Researcher: Which surface of the archaeal mRNA interferase RelE/StbE does this nanobody cover?

The target sequence is: MSYSLFISSECKKEIKKLTRKNVQLENILEKKIKDILENPTRFKPLRNELAGHYRVHIMTSFVLIFTVDLEERTVSLVHFSHHDDAYKR

The starting nanobody is: QVQLVESGGGLVQAGGTLKLSCAASGSLSGNSDLAWYRQAPGKQRELVASIAGGFVKDYADSVKGRFTISKDNAENTLYLRMNSLKPEDTAVYYCKANIRRRGRLYDYWGQGTQVTVSS

Here is the predicted structure of the unmutated complex.
Amino acid sequence: MSYSLFISSECKKEIKKLTRKNVQLENILEKKIKDILENPTRFKPLRNELAGHYRVHIMTSFVLIFTVDLEERTVSLVHFSHHDDAYKR
Amino acid sequence: QVQLVESGGGLVQAGGTLKLSCAASGSLSGNSDLAWYRQAPGKQRELVASIAGGFVKDYADSVKGRFTISKDNAENTLYLRMNSLKPEDTAVYYCKANIRRRGRLYDYWGQGTQVTVSS
């Protein structure tokens, strides 16, 4: 049984902005999200101030941050950013 | 409460095209997980196509390349464009929405629209 998907308003804007002229990125991102929805617990969660969050790299340049609600079986996408912007916070 | 109403079904010759619509009476956020299912006589209801979070699309193998799911964000409407229809596509088609309300997930189903494909 796969998970339901929620994408924050911020993350929707980030995805639209970064994939607008990059079909390859959009396709790879979509495939990765499908993989996450099938089994989100195979990913290693972050620790400390980002406890409960997960980070995956998309290609070499992008980072997707998400959370998982096991009880409601929901994956929530929180941020999608360029690697350099991830350091800015 | 959300009510879903399908339309656009009917009788069509093999090879033909139909476009199904599913109008929602309540607000569907861009985060609703939406899907089309179908049920042929004597068979279990099966997933045809889905769009998760308004972004991730998936299709049953039997309809890949022929059917296209889409959502109009402004019109609160889910679509299924069906090309190259086959008699095997004959079924009642149902719209489904999985909607998050106050932290809980609810399934809403339409009443269905008949699609009949003659050979």

Modeller: It covers a patch where strands meet helices. The binder's CDR1 and CDR3 loops meet the strands, while CDR2 reaches across to the helices. Structures and binding effects alike are computed estimates, untested by experiment. Numbering is sequential along each chain, with no antibody scheme, and all mutations are in the binder.

Researcher: How does D33N look for predicted binding?

Modeller: Promising: modelled binding improves, making this the current lead. In CDR1, Asn33 keeps aspartate's hydrogen bond to the target's Leu5 backbone and still touches target Ser4, though no longer bonding to it. Binder Arg100 and Leu105 gain contact with target Phe6. A neutral amide may be easier to bury here than a charge.

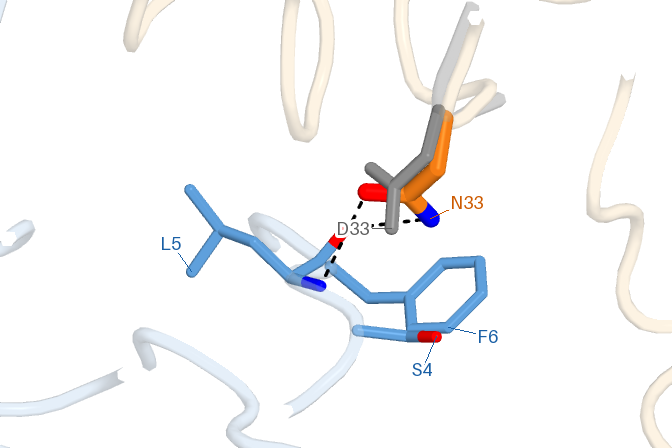
D33N is shown with the old side chain gray, the new one orange, and target Ser4, Leu5 and Phe6 blue. Dashes in these pictures mark polar contacts in a single prediction; a bond that most other predictions lack is treated as absent in the text.

Researcher: Do N98D, R100T and L105M together favour binding or disfavour it?

Modeller: They strongly disfavour it in the prediction, which finds no reliable placement for the binder. In the lead, these CDR3 positions hydrogen-bond to target Ser4 and Ser76 and cover target Phe6 and Thr74. Losing arginine's reach might matter, but no mutation is isolated.

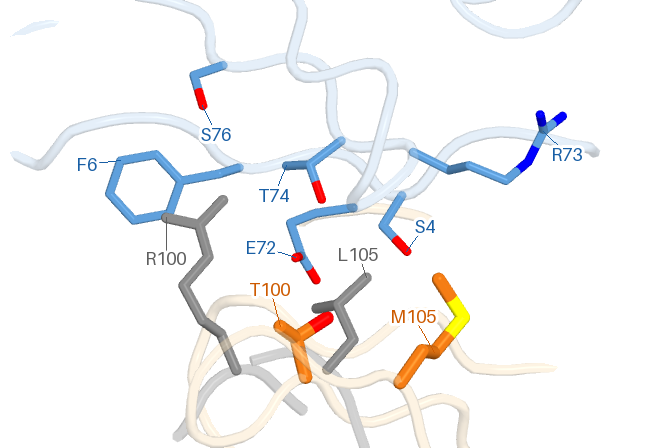
L105M and R100T are shown near target Phe6, Thr74 and Ser76.

Researcher: Can I order A52P, D58S and N98Q without worrying about losing binding?

Modeller: No, binding is predicted to drop. In CDR2, Ser58 gives up aspartate's salt bridge to target Lys34, and binder Asn31 also loses its hold on target Ile7. Binder Pro52 and Gln98 preserve their positions' contacts, though either could have indirect effects.

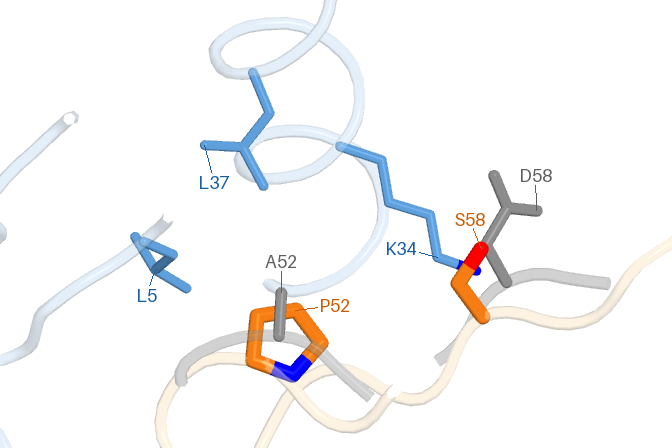
A52P and D58S are shown with target Leu5, Lys34 and Leu37.

Researcher: Is the V56Y, R100V and G103H variant expected to bind more strongly than the current lead?

Modeller: No, it is predicted to be far weaker, and its bound position is uncertain. Binder Val56 normally nestles against Glu30, Ile33 and Lys34 on a target helix, where tyrosine may be too bulky. Valine at binder position 100 also cannot supply arginine's side-chain hydrogen bond.

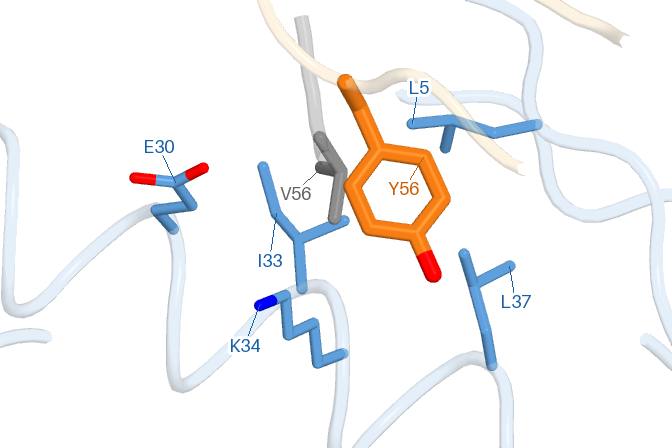
V56Y is shown with target Glu30, Ile33 and Lys34.

Researcher: Do N33R, D58L and R100D disrupt association with the target?

Modeller: Yes, modelled association is badly disrupted, with no dependable arrangement. These mutations replace side chains that bond to the target's Leu5 backbone, Lys34 and Ser76, respectively. Each changes charge too, so the cause cannot be singled out.

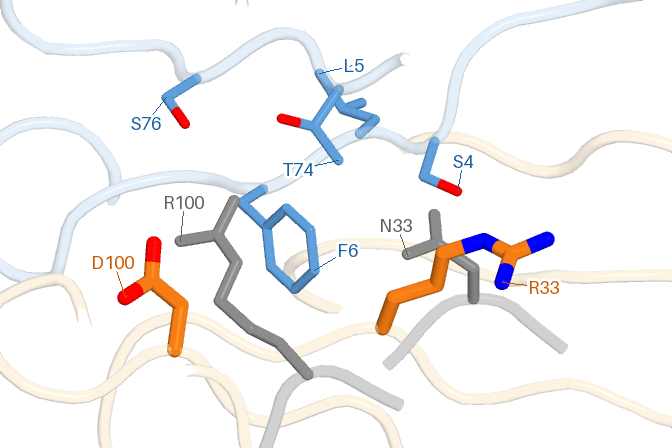
N33R and R100D are shown near target Leu5, Phe6 and Ser76.

Researcher: How do G53A, D58S and L105I look for binding?

Modeller: Poor; predicted binding deteriorates. Binder Ala53 gains packing against target Leu5 and Ile7, and binder Ile105 adds target Glu72, but the salt bridge to target Lys34 disappears. Both rounds containing D58S fare worse, which suggests, without proving, that the aspartate matters.

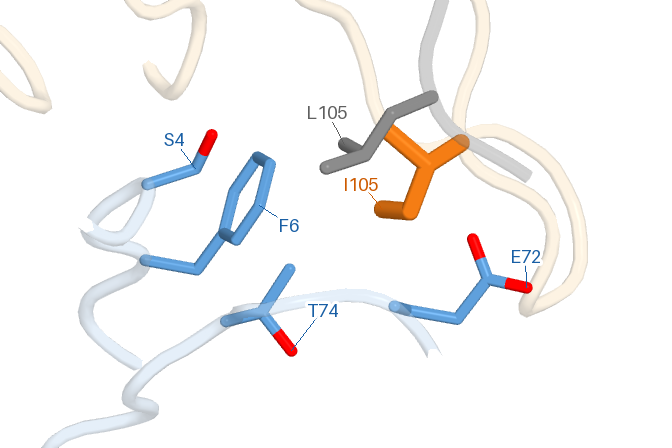
L105I is shown with target Phe6, Glu72 and Thr74.

Researcher: Does G30D favour binding or disfavour it?

Modeller: Neither, the prediction suggests. This CDR1 position only grazes target Lys12, whether glycine or aspartate, so the opposite charges form no steady pair. The current lead still carries D33N alone.

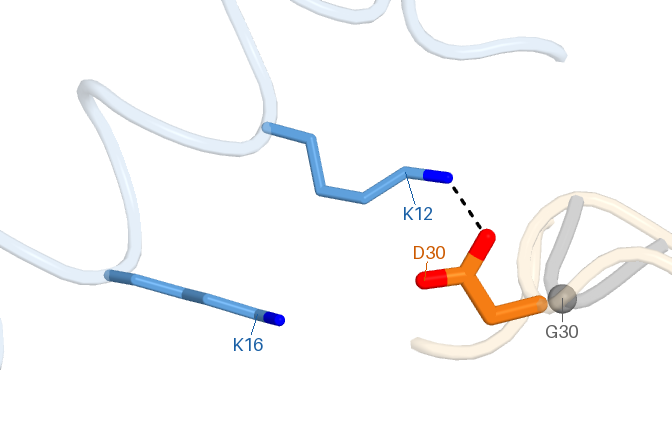
G30D is shown near target Lys12 and Lys16.

Researcher: Can I order N31L, A52L and F55I without risking binding?

Modeller: No, expect a large drop; the model cannot settle on a complex. In the lead, binder Asn31 bonds to the target's Ile7 backbone, binder Ala52 touches target Leu5, and binder Phe55 lies across target Glu26, Leu29, Glu30 and Ile33. Removing the amide or the broad aromatic ring could plausibly be responsible.

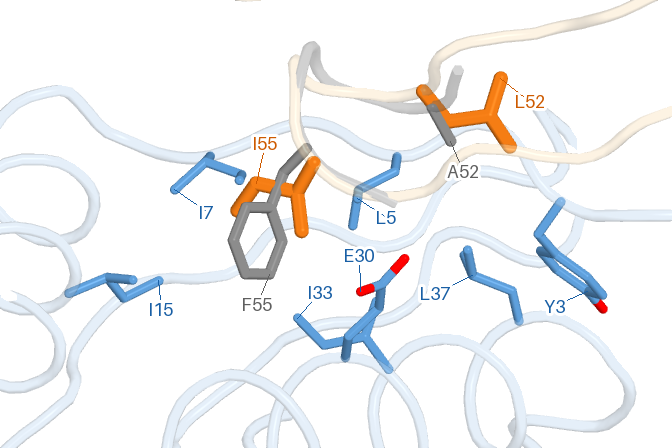
F55I and A52L are shown with target Leu5, Ile15, Glu30 and Ile33.

Researcher: Is the G30D, G53S and L105V variant a stronger binder in the model?

Modeller: Yes, it is predicted to be stronger and becomes the current lead. Binder Asp30 now forms a salt bridge with target Lys12. Where glycine hardly made contact, binder Ser53 packs against target Leu5 and Ile7, bonds to the Leu5 backbone, and uses its own backbone to bond to Lys12.

Binder Val105 keeps target Phe6 and trades target Thr74 for a backbone hydrogen bond to target Glu72, which also pairs with binder Arg104. Since G30D alone made no clear difference, its salt bridge seems to depend on the accompanying mutations.

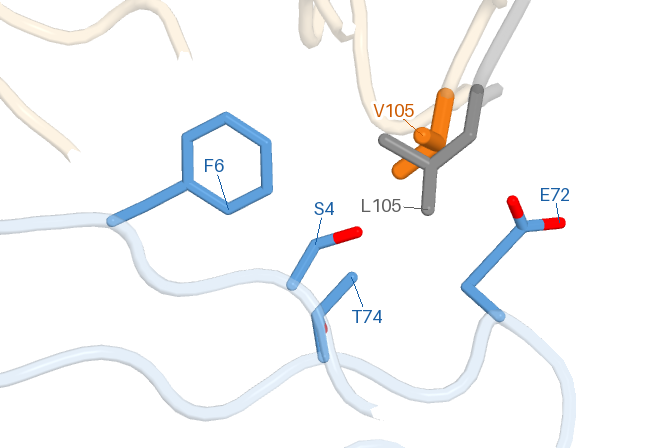
L105V is shown with target Phe6, Glu72 and Thr74.

Researcher: Do R100M, G103L and V105H disrupt association?

Modeller: Yes, severely, according to the prediction. Binder Met100 still covers target Phe6 but loses the bond to target Ser76, and binder Ser53 loses its bond to target Lys12. Binder Leu103 remains peripheral. New contacts from binder His105 to target Glu72 and Thr74 apparently do not compensate.

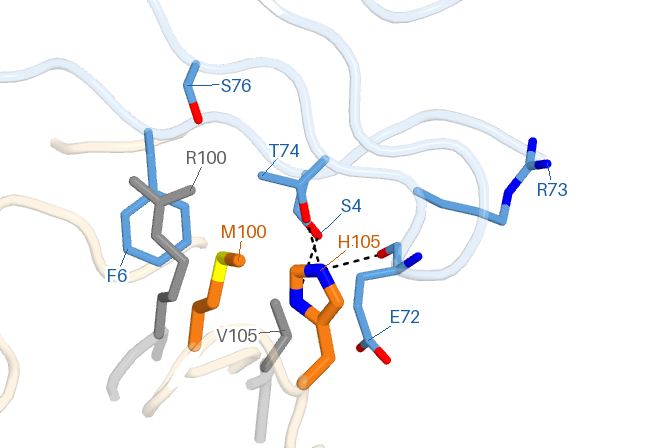
V105H and R100M are shown with target Phe6, Glu72, Thr74 and Ser76.

Researcher: How do N31F, S53N and G103N look?

Modeller: Very poor; computed binding falls sharply, and no trustworthy complex emerges. Phenylalanine cannot reproduce binder Asn31's hydrogen bond to the target's Ile7 backbone, and asparagine may crowd the space that binder Ser53 occupies. Binder position 103 had little contact to lose.

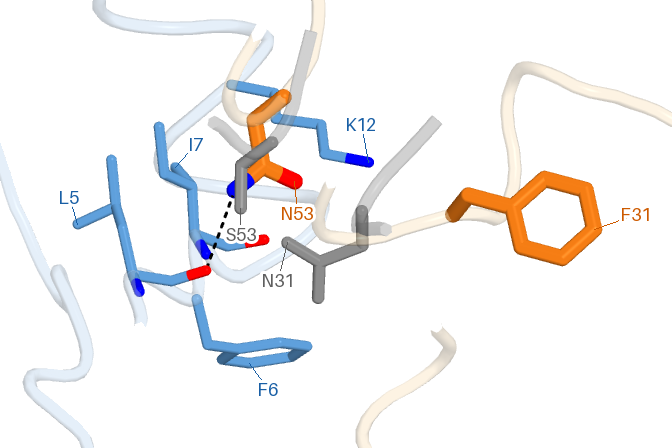
S53N and N31F are shown with target Leu5, Phe6, Ile7 and Lys12.

Researcher: Does R100S favour binding or disfavour it?

Modeller: It disfavours predicted binding. Serine still touches target Phe6 but loses the hydrogen bond to target Ser76, probably because it is too short. Farther away, binder Asp30 loses its salt bridge and binder Asp58 its packing on target Lys34. As a lone mutation, this gives direct support for keeping arginine.

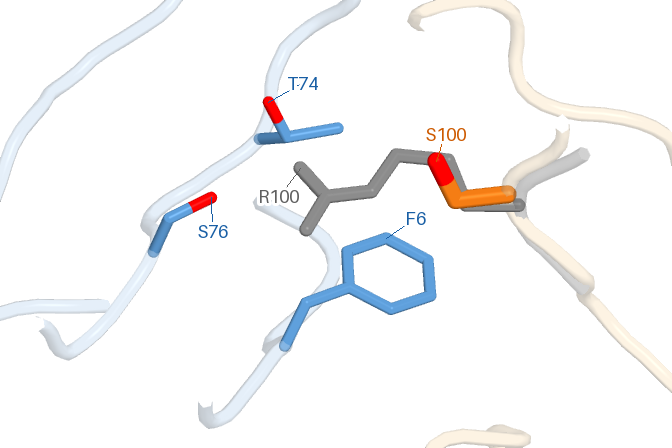
R100S is shown with target Phe6, Thr74 and Ser76.

Researcher: Can I order A52L, S53A and K57T without worrying about losing binding?

Modeller: Yes, binding is expected to improve, and all three CDR2 mutations enter the current lead. Binder Leu52 still meets target Leu5. Binder Ala53 retains serine's contacts except the bond to the Leu5 backbone, and binder Thr57 keeps the backbone bonds to target Glu30 and Lys34.

No new contact explains the gain, though more nonpolar side chains may suit target Leu5 and Ile7. A52L also appeared in an unfavourable combination, so a group's result need not apply to each member.

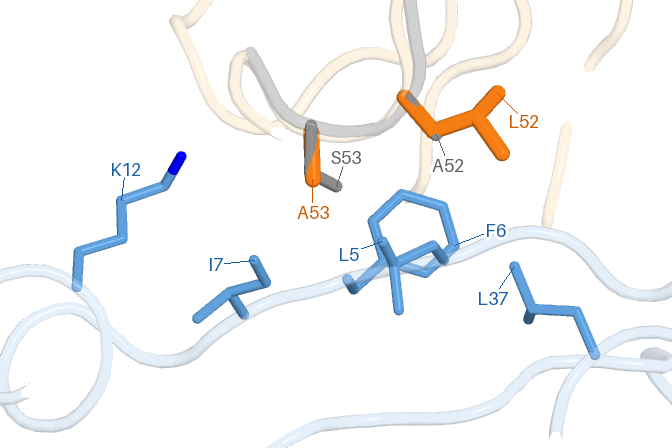
S53A and A52L are shown with target Leu5, Ile7 and Lys12.

Researcher: Is the T57K, N98G and G103N variant predicted to bind more strongly than that lead?

Modeller: Yes, it is stronger in the model and takes over as the current lead. Restored binder Lys57 makes the same backbone bonds, binder Gly98 gives up the hydrogen bond to target Ser4, and binder Asn103 only brushes target Glu72. Meanwhile, binder Asn33 gains packing on Ser4, and binder Arg104 on Glu72. CDR3 may settle differently, but the contacts leave the cause unclear.

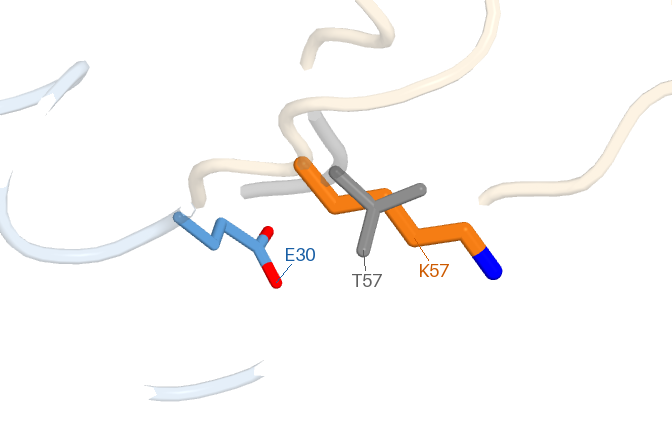
T57K is shown beside target Glu30.

Researcher: Do D30N, N31R and N33R disrupt association?

Modeller: Yes, predicted association suffers greatly, and the binder has no convincing placement. These mutations remove a negative charge beside target Lys12 and replace both amides that bond to the target's Leu5 and Ile7 backbone. Two long, positive arginines probably fit poorly so close to that strand.

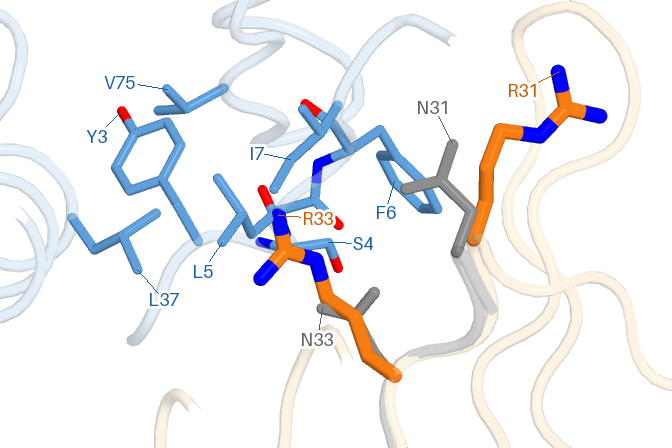
N31R and N33R are shown near target Leu5, Phe6 and Ile7, with the variant laid onto the earlier design's pose.

Researcher: How does N33S look for binding?

Modeller: Very poor; modelled binding deteriorates markedly. Binder Asn33 rests against target Ser4 and bonds to the target's Leu5 backbone, whereas serine holds no lasting contact. Aspartate and asparagine both make that bond, suggesting that their length is important here.

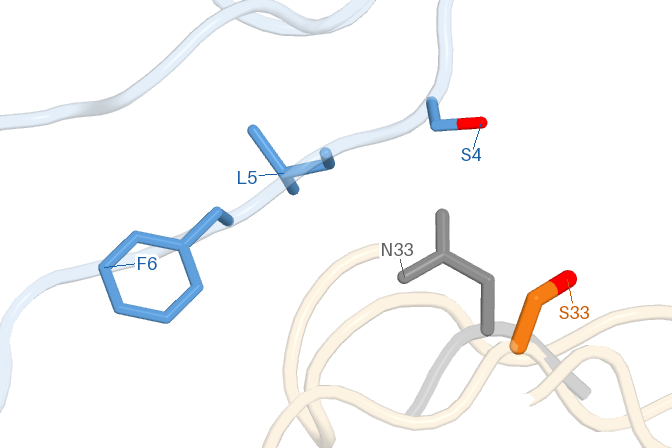
N33S is shown with target Ser4, Leu5 and Phe6.

Researcher: Do D30P, V56T and R100N favour binding or disfavour it?

Modeller: They heavily disfavour it in the prediction, leaving the bound arrangement unresolved. Proline may distort CDR1 beside target Lys12, threonine brings a hydroxyl toward nonpolar target Leu5 and Ile33, and asparagine may not reach target Ser76. Any of these could contribute.

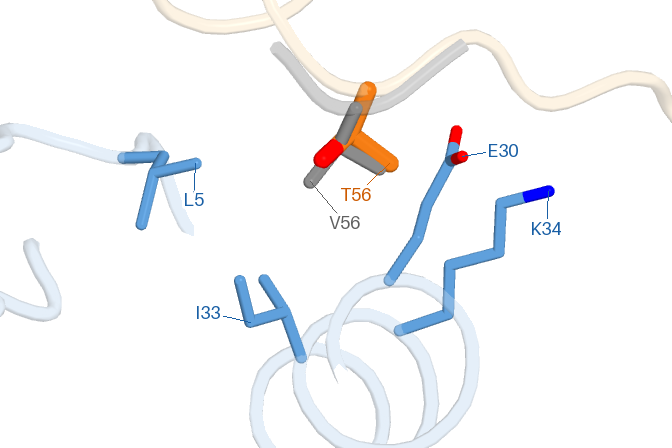
V56T is shown with target Leu5, Glu30, Ile33 and Lys34.

Researcher: Which design comes out best overall?

Modeller: The lead from round fourteen, predicted to bind far better than the start, with a confidently modelled interface. It carries G30D, D33N, A52L, G53A, N98G, G103N and L105V.

Its sequence is: QVQLVESGGGLVQAGGTLKLSCAASGSLSDNSNLAWYRQAPGKQRELVASILAGFVKDYADSVKGRFTISKDNAENTLYLRMNSLKPEDTAVYYCKAGIRRRNRVYDYWGQGTQVTVSS

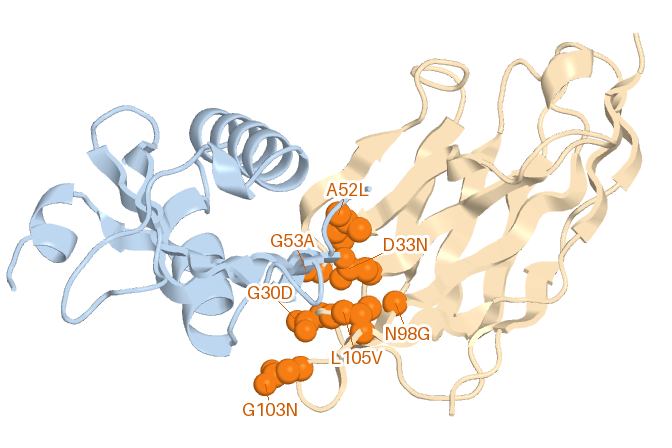
The final complex is shown with the target pale blue, the binder pale orange, and side chains that differ from the start as orange spheres.

Researcher: What does this target want from a binder?

Modeller: In CDR1, the predictions favour asparagines at 31 and 33, bonding to the backbone of the target's Ile7 and Leu5. In CDR2, they favour nonpolar Leu52 and small Ala53 against that same strand, aromatic Phe55 and compact Val56 against the helical surface, and acidic Asp58 beside target Lys34. Binder position 57 bonds through its backbone and accepts lysine or threonine. In CDR3, they favour a long Arg100 spanning target Phe6 and Ser76, with Val105 also against Phe6.

The evidence is clearest for binder Asn33 and Arg100, where single mutations isolate the effect; the other preferences are inferred from combinations. The predictions argue against shortening either one, putting bulky residues at binder positions 31 or 33, replacing Phe55 or Val56, or removing the charge of Asp58. Extra contacts alone are no assurance of better predicted binding.